Antibody Fv variants against a Streptomyces LexA repressor DNA-binding domain-containing protein

Target sequence: MLVKDHLTERQERILKCIRDWIAEHGEAPSVREIGRAVGLSSKSSVAYQLDRMEQLGVIDRSVRRGRGRGIALPR

Starting Fv, with each chain numbered sequentially: VH: EVQLVQSGAEVKKPGESLKISCKGSGYTFTSYAIGWVRQMPGKGLEWMGMIYVDISRTRYSPSFQGQVTISADKSITTAYLQWSSLKASDTAMYYCARMGPPFGDDPDMPWGQGTLVTVSS VL: DIVMTQTPLSSPVTLGQPASISCRSSQSLLDFKGDYELSWLQQRPGQPPRLLIYKASNRFSGVPDRFSGSGAGTDFTLKISRVEAEDVGVYYCMQVEILPFTFGGGTKVEIK

Co-folded model of the target and the binder:
């Protein structure tokens, strides 16, 4: 299996944060909200993790919705 | 010992291409980003951009977006800065620097020795 | 982009006397953990820059204790308690909170 990767513990926490936030608020969390939830210190650190997770296919930032922009979870 | 060793000085003419290198050693190359910094003669430092080596993701300063290409080759632990068509205004010292891990537990910022690029008619 | 403004441009100092360098950012550099993502670099003549201070006030390993950093919000200071001949060079602040990373314009410390 060439593609089955485990997310890092931090990436799993980011994914959980995004899932839980969308379920509770109907929209994706901000970079600030993600960073605080998972212990990343800066906006640049969160940006790196989101870039990596998008490259791995576990989040999608290319989709636009109505007034909202941000992170979507693929099926 | 962490080292970043850059390629040697270059003397070029306007319109020529150029690719300069930064070879990292003494650390896990894929665990860090490599940034590039320009210093024009007698001037301050300008952050040009960086590459997250593990995913080959580049992030550029807006002033340099479309002006240069940053890349890396993991197999030889080397990052590159590249111009397709040099201008006289590209005359400067260019440094590479290892940026901290993206999540900040290593504060060190080792720098390369610099590569002087001179572009003149 | 975050603009970093350094003063003074030049700081001539008598050996053994203190020097103080100011850096102001156009936006807060406060990170999510309550630290300020502001570094100070030293560039001696003919050398690449080197890290002195990270997160506004933490001295990097091997940096003499005559160097100290302080500040909060958008206003930061690097102090050299007693300038030595080896401290001649240009000092830069650098913010690493938000891409693109940006430098201050530099402050030249020289012996008068």
């Amino acid at each position: 299996m060439l593609v089955k990767d485990h997310l890092t513990e931090r990436q799993e926490r980011i994914l959980k944060c995004i899932r839980d936030w969308i379920a509770e608020h109907g929209e994706a969390p901000s970079v600030r909200e993600i960073g605080r939830a998972v212990g990343l210190s800066s906006k640049s650190s969160v940006a790196y993790q989101l870039d990596r997770m998008e490259q791995l296919g576990v989040i999608d930032r290319s989709v636009r919705r109505g007034r909202g922009r941000g992170i979507a979870l693929p099926r | 010992e962490v080292q970043l060793v850059q390629s040697g000085a270059e003397v070029k003419k306007p319109g020529e291409s150029l690719k300069i290198s930064c070879k990292g050693s003494g650390y896990t190359f894929t665990s860090y980003a490599i940034g590039w910094v320009r210093q024009m003669p007698g001037k301050g430092l300008e952050w040009m951009g960086m590459i997250y080596v593990d995913i080959s993701r580049t992030r550029y300063s807006p002033s340099f977006q479309g002006q240069v290409t940053i890349s890396a080759d993991k197999s030889i632990t080397t990052a590159y800065l590249q111009w397709s068509s040099l201008k006289a205004s590209d005359t400067a010292m260019y440094y590479c620097a290892r940026m901290g891990p993206p999540f900040g537990d290593d504060p060190d910022m080792p720098w390369g020795q610099g590569t002087l690029v001179t572009v003149s008619s | 982009d975050i603009v970093m403004t350094q003063t003074p441009l030049s700081s001539p100092v008598t050996l053994g006397q203190p020097a103080s360098i100011s850096c102001r950012s156009s936006q807060s550099l406060l990170d999510f953990k309550g630290d300020y993502e502001l570094s100070w670099l030293q560039q001696r003549p003919g050398q690449p820059p080197r890290l002195l201070i990270y997160k506004a006030s933490n001295r990097f390993s091997g940096v003499p204790d005559r160097f100290s950093g302080s500040g909060a919000g958008t206003d930061f200071t690097l102090k050299i308690s007693r300038v030595e001949a080896e401290d001649v060079g240009v000092y830069y602040c650098m913010q690493v909170e938000i891409l693109p990373f940006t430098f201050g314009g530099g402050t030249k410390v020289e012996i008068k």

Every structure and binding outcome described here is computed rather than measured.

Q: How does light I98D, in CDR-L3, compare with the starting design?

A: It ranks about the same. Aspartate lies against target K43 as isoleucine does, forming no salt bridge despite the opposite charges. The start remains the working design.

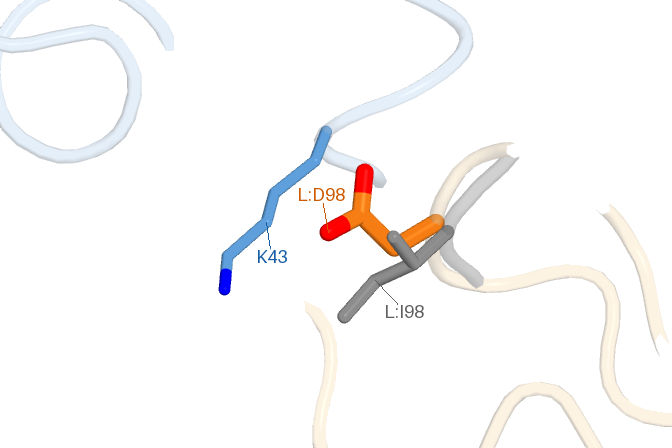
Light I98D beside target K43, with the old side chain gray, the new one orange and target residues blue. Dashes in these pictures mark polar contacts in a single prediction; the text goes by what most predictions agree on, which may be fewer bonds.

Q: What comes of pairing heavy G100P in CDR-H3 with light F101S in CDR-L3?

A: The pair is expected to enhance affinity and enters the working design. Heavy position 100 has no steady target contact before or after, and the light swap gives up packing on target S44. Meanwhile, heavy Y52 gains contact with target D51 and R52, hydrogen bonding to the former, while heavy D54 leaves target Y48. Proline may stiffen its loop and serine may relieve crowding, but neither swap can be credited alone.

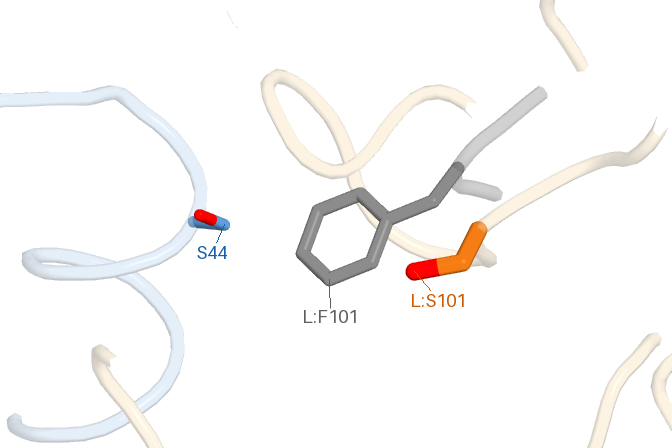
Light F101S with target S44.

Q: How does heavy D105L, in CDR-H3, fare?

A: It is predicted to be highly damaging and is dropped. The aspartate has no steady target contact and the candidate cannot be placed reliably, so contacts do not explain the loss.

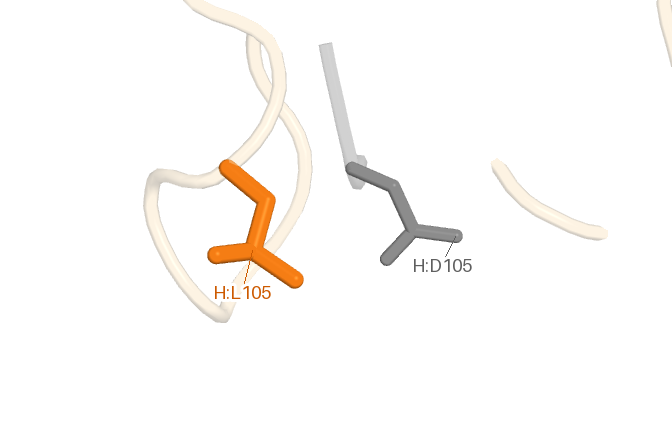
Heavy D105L overlaid on the earlier pose, with no target residue close enough to draw.

Q: What does light I98D do in the current working design?

A: This time it ranks higher and is kept. Aspartate still rests against target K43 and adds a backbone hydrogen bond to target S44. Heavy F103 also reaches that serine as light L99 leaves it, and light E97 rearranges its hydrogen bonds. An acid plausibly suits the nearby lysine, but the benefit appears to depend on the earlier pair of swaps.

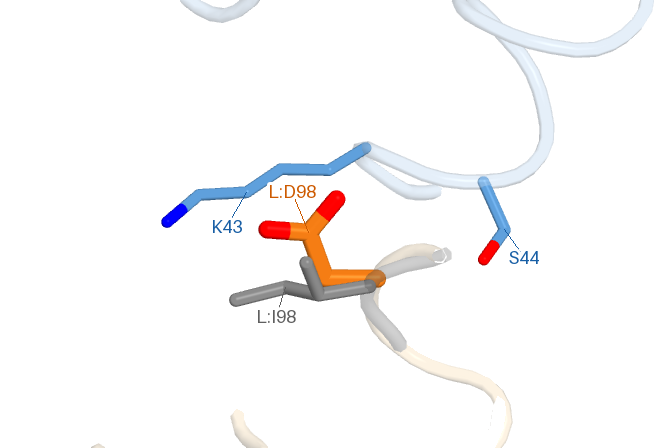
Light I98D with target K43 and S44.

Q: What is the effect of heavy F103P, in CDR-H3?

A: It is expected to reduce affinity, so phenylalanine stays. The aromatic ring packs against target S44 and Y48, whereas proline makes no lasting contact. Heavy P101 picks up target Y48, apparently without making up the difference.

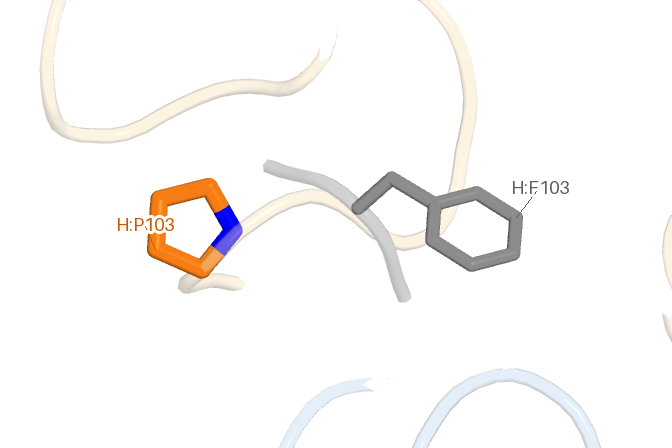
Heavy F103P, with the old binder overlaid on the new pose and no target residue close enough to draw.

Q: Where does heavy I55E, in CDR-H2, rank?

A: It ranks far lower and is set aside. Isoleucine sits against target R52 and Q55, while the glutamate candidate has no dependable pose. Although an acid might seem a natural partner for arginine, nonpolar packing may matter more here.

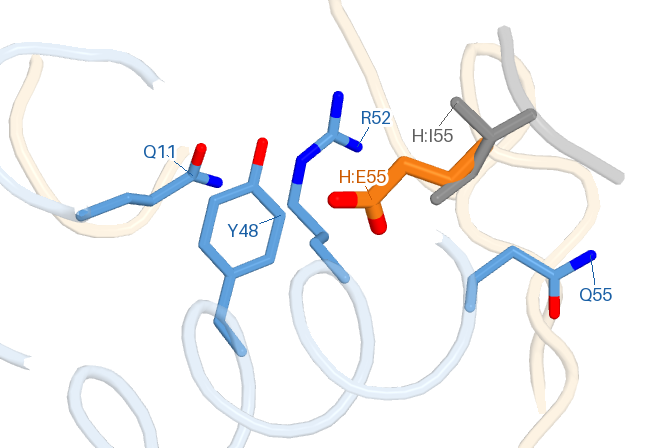
Heavy I55E overlaid on the earlier pose, with target Q11, Y48, R52 and Q55.

Q: What follows from light V96N, in CDR-L3?

A: The swap is predicted to be tolerated, with no clear gain, and is not adopted. Both residues hydrogen bond to target S44 through their backbone, which may explain why the side chain makes little difference.

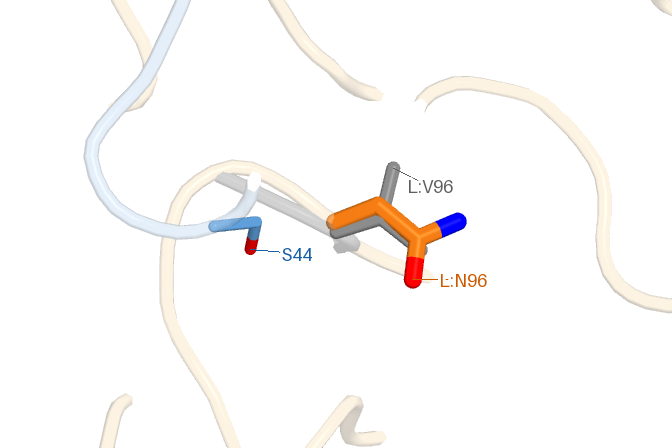
Light V96N with target S44.

Q: How do heavy I55L and light L99P fare together?

A: The candidate is far inferior by the score and is discarded. In the working design, heavy I55 touches target R52 and Q55, and light L99 touches target A47. No trustworthy pose emerges after the swaps. Leucine branches differently from isoleucine, and proline constrains the CDR-L3 backbone, so either could be responsible.

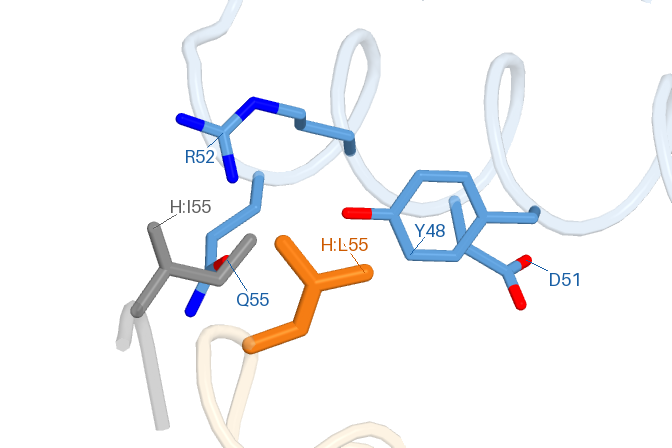
Heavy I55L with target Y48, D51, R52 and Q55.

Q: What about heavy R57H with heavy R59K, both in CDR-H2?

A: Together they rank lower, and both arginines stay. Heavy R57 forms salt bridges with target D51 and E54. Histidine loses these, though it hydrogen bonds to target Q55. Lysine preserves the bridge from heavy position 59 to target D51. Weaker charge pairing with this acidic patch is a likely cause, but the swaps are not tested separately.

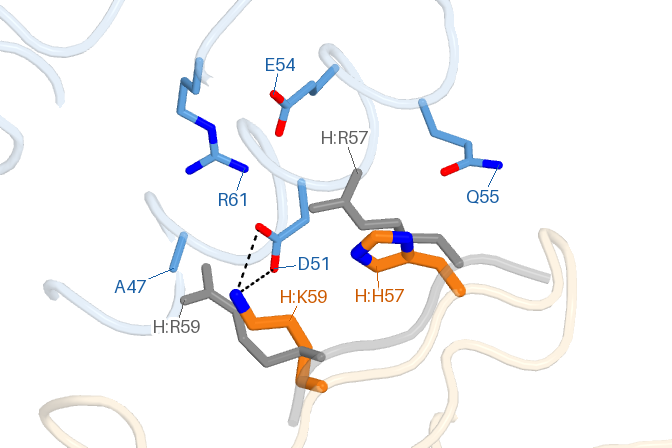
Heavy R57H and R59K with target A47, D51, E54, Q55 and R61.

Q: How does heavy F103Y compare with the working design?

A: It is expected to reduce affinity sharply and is rejected. Tyrosine adds only a hydroxyl to the ring that meets target S44 and Y48, yet the binder's placement becomes uncertain. The site may lack room for that polar group.

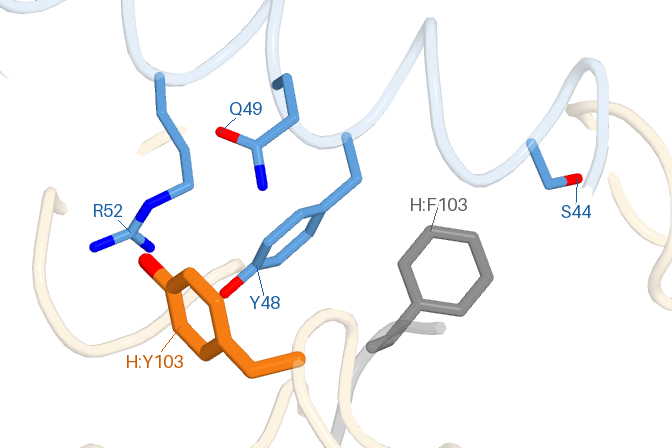
Heavy F103Y overlaid on the earlier pose, with target S44, Y48, Q49 and R52.

Q: What happens with heavy F103M?

A: This candidate ranks far lower and is also left behind. Methionine is hydrophobic but flexible, and no reliable pose shows it replacing the ring's contacts. With proline and tyrosine also inferior, the position seems to favor phenylalanine's particular flat, nonpolar shape.

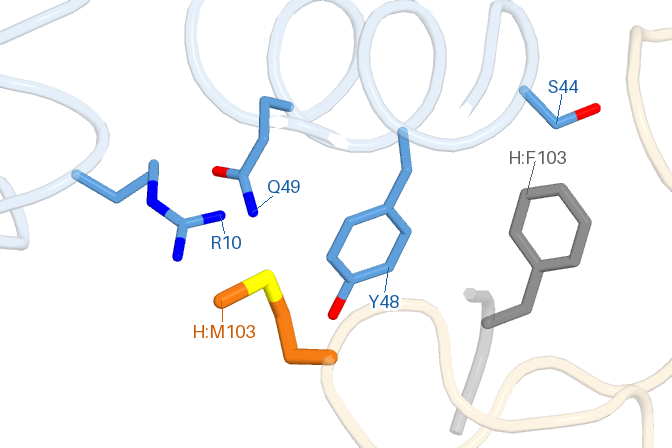
Heavy F103M overlaid on the earlier pose, with target R10, S44, Y48 and Q49.

Q: What is the result of light Q27W plus light D31E, in CDR-L1?

A: The combination is predicted to be severely damaging, and neither swap is retained. Light Q27 only grazes target K43, while light D31 fits against target S41 and S42. Both replacements are larger and might crowd this surface, but without a credible pose the cause is unresolved.

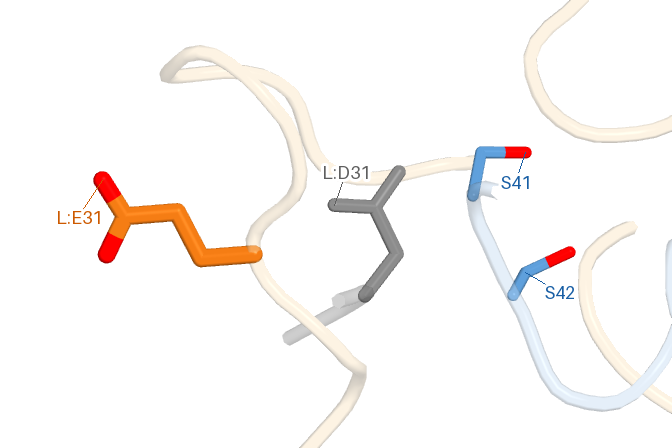
Light D31E overlaid on the earlier pose, with target S41 and S42.

Q: How does light Q27E perform?

A: It is about level by the score, so the working design keeps glutamine. Glutamate turns a glancing contact with target K43 into a salt bridge. At the edge of an interface, competition from water may leave such a pair with little net value.

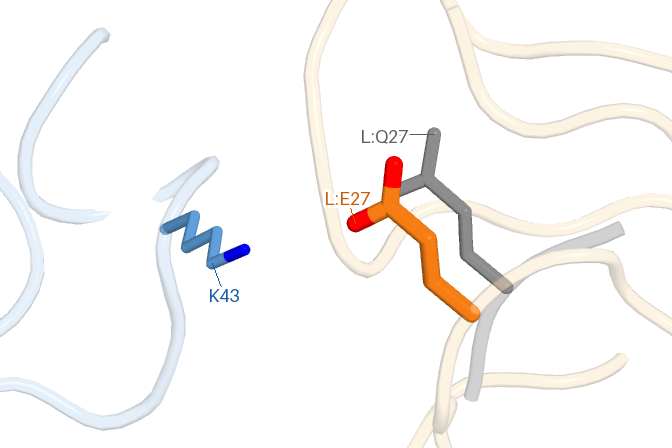
Light Q27E with target K43.

Q: What does heavy P102D, in CDR-H3, do?

A: It is predicted to be advantageous and joins the working design. Proline simply packs against target S44 and S45. Aspartate hydrogen bonds to target S41 and S45, and to the backbone of the former. A carboxylate appears well matched to these serines, enough to offset the loss of heavy F103's target contacts and of the salt bridge between heavy R57 and target D51.

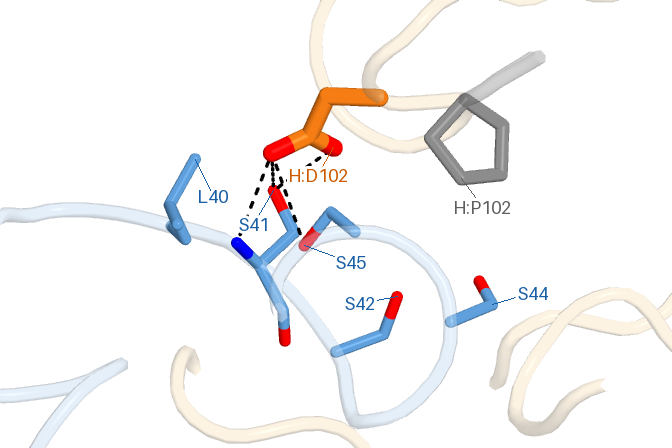
Heavy P102D with target L40, S41, S42, S44 and S45.

Q: Where does a candidate with heavy R57E and heavy P101H stand?

A: It is far inferior by the score and is not kept. Glutamate loses arginine's salt bridge to target E54 and puts a negative charge near target D51. Histidine keeps proline's contact with target Y48 and adds a hydrogen bond, while heavy Y52 loses target D51 and R52. Charge repulsion is a plausible cause, though the histidine's share is unknown.

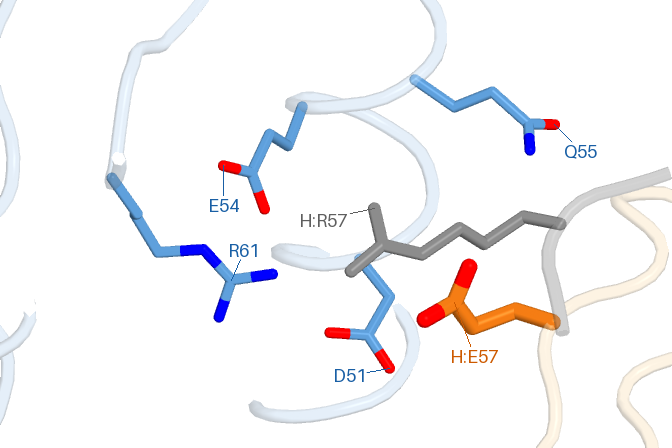
Heavy R57E with target D51, E54, Q55 and R61.

The best design overall carries heavy G100P and P102D with light I98D and F101S. It ranks far higher than the start, and its interface is predicted with moderate confidence.

Final sequence: VH: EVQLVQSGAEVKKPGESLKISCKGSGYTFTSYAIGWVRQMPGKGLEWMGMIYVDISRTRYSPSFQGQVTISADKSITTAYLQWSSLKASDTAMYYCARMPPDFGDDPDMPWGQGTLVTVSS VL: DIVMTQTPLSSPVTLGQPASISCRSSQSLLDFKGDYELSWLQQRPGQPPRLLIYKASNRFSGVPDRFSGSGAGTDFTLKISRVEAEDVGVYYCMQVEDLPSTFGGGTKVEIK

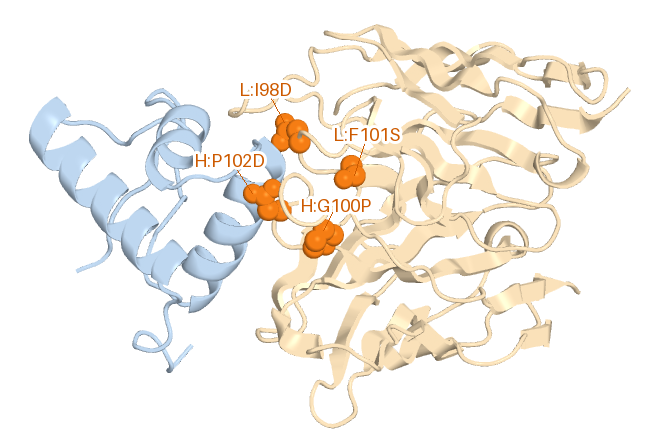
The final complex, with the target pale blue, the binder pale orange and side chains that differ from the start as orange spheres.

For this target, the predictions favor a binder that serves two neighboring surfaces. Along target S41 to S45, they favor short acidic side chains at heavy 102 and light 98, in a design that already holds heavy P100 and light S101. Light V96 and E97 supply backbone hydrogen bonds there, and the aromatic light F32, flanked by light D31 and K33, reaches across to the target helix containing V31 and R36. Along target Y48 to Q55, the favored arrangement has aromatic heavy Y52 and nonpolar heavy I55 for packing, acidic heavy D54 facing target R52, and basic heavy R57 and R59 facing target E54 and D51.

The predictions also favor keeping heavy F103 and D105, although neither steadily touches the target in the final model. They argue against glutamate at heavy 55 and, on the evidence of paired swaps only, against leucine there, losing the positive charge at heavy 57, histidine at heavy 101, proline at light 99 and extra bulk at light 27 and 31.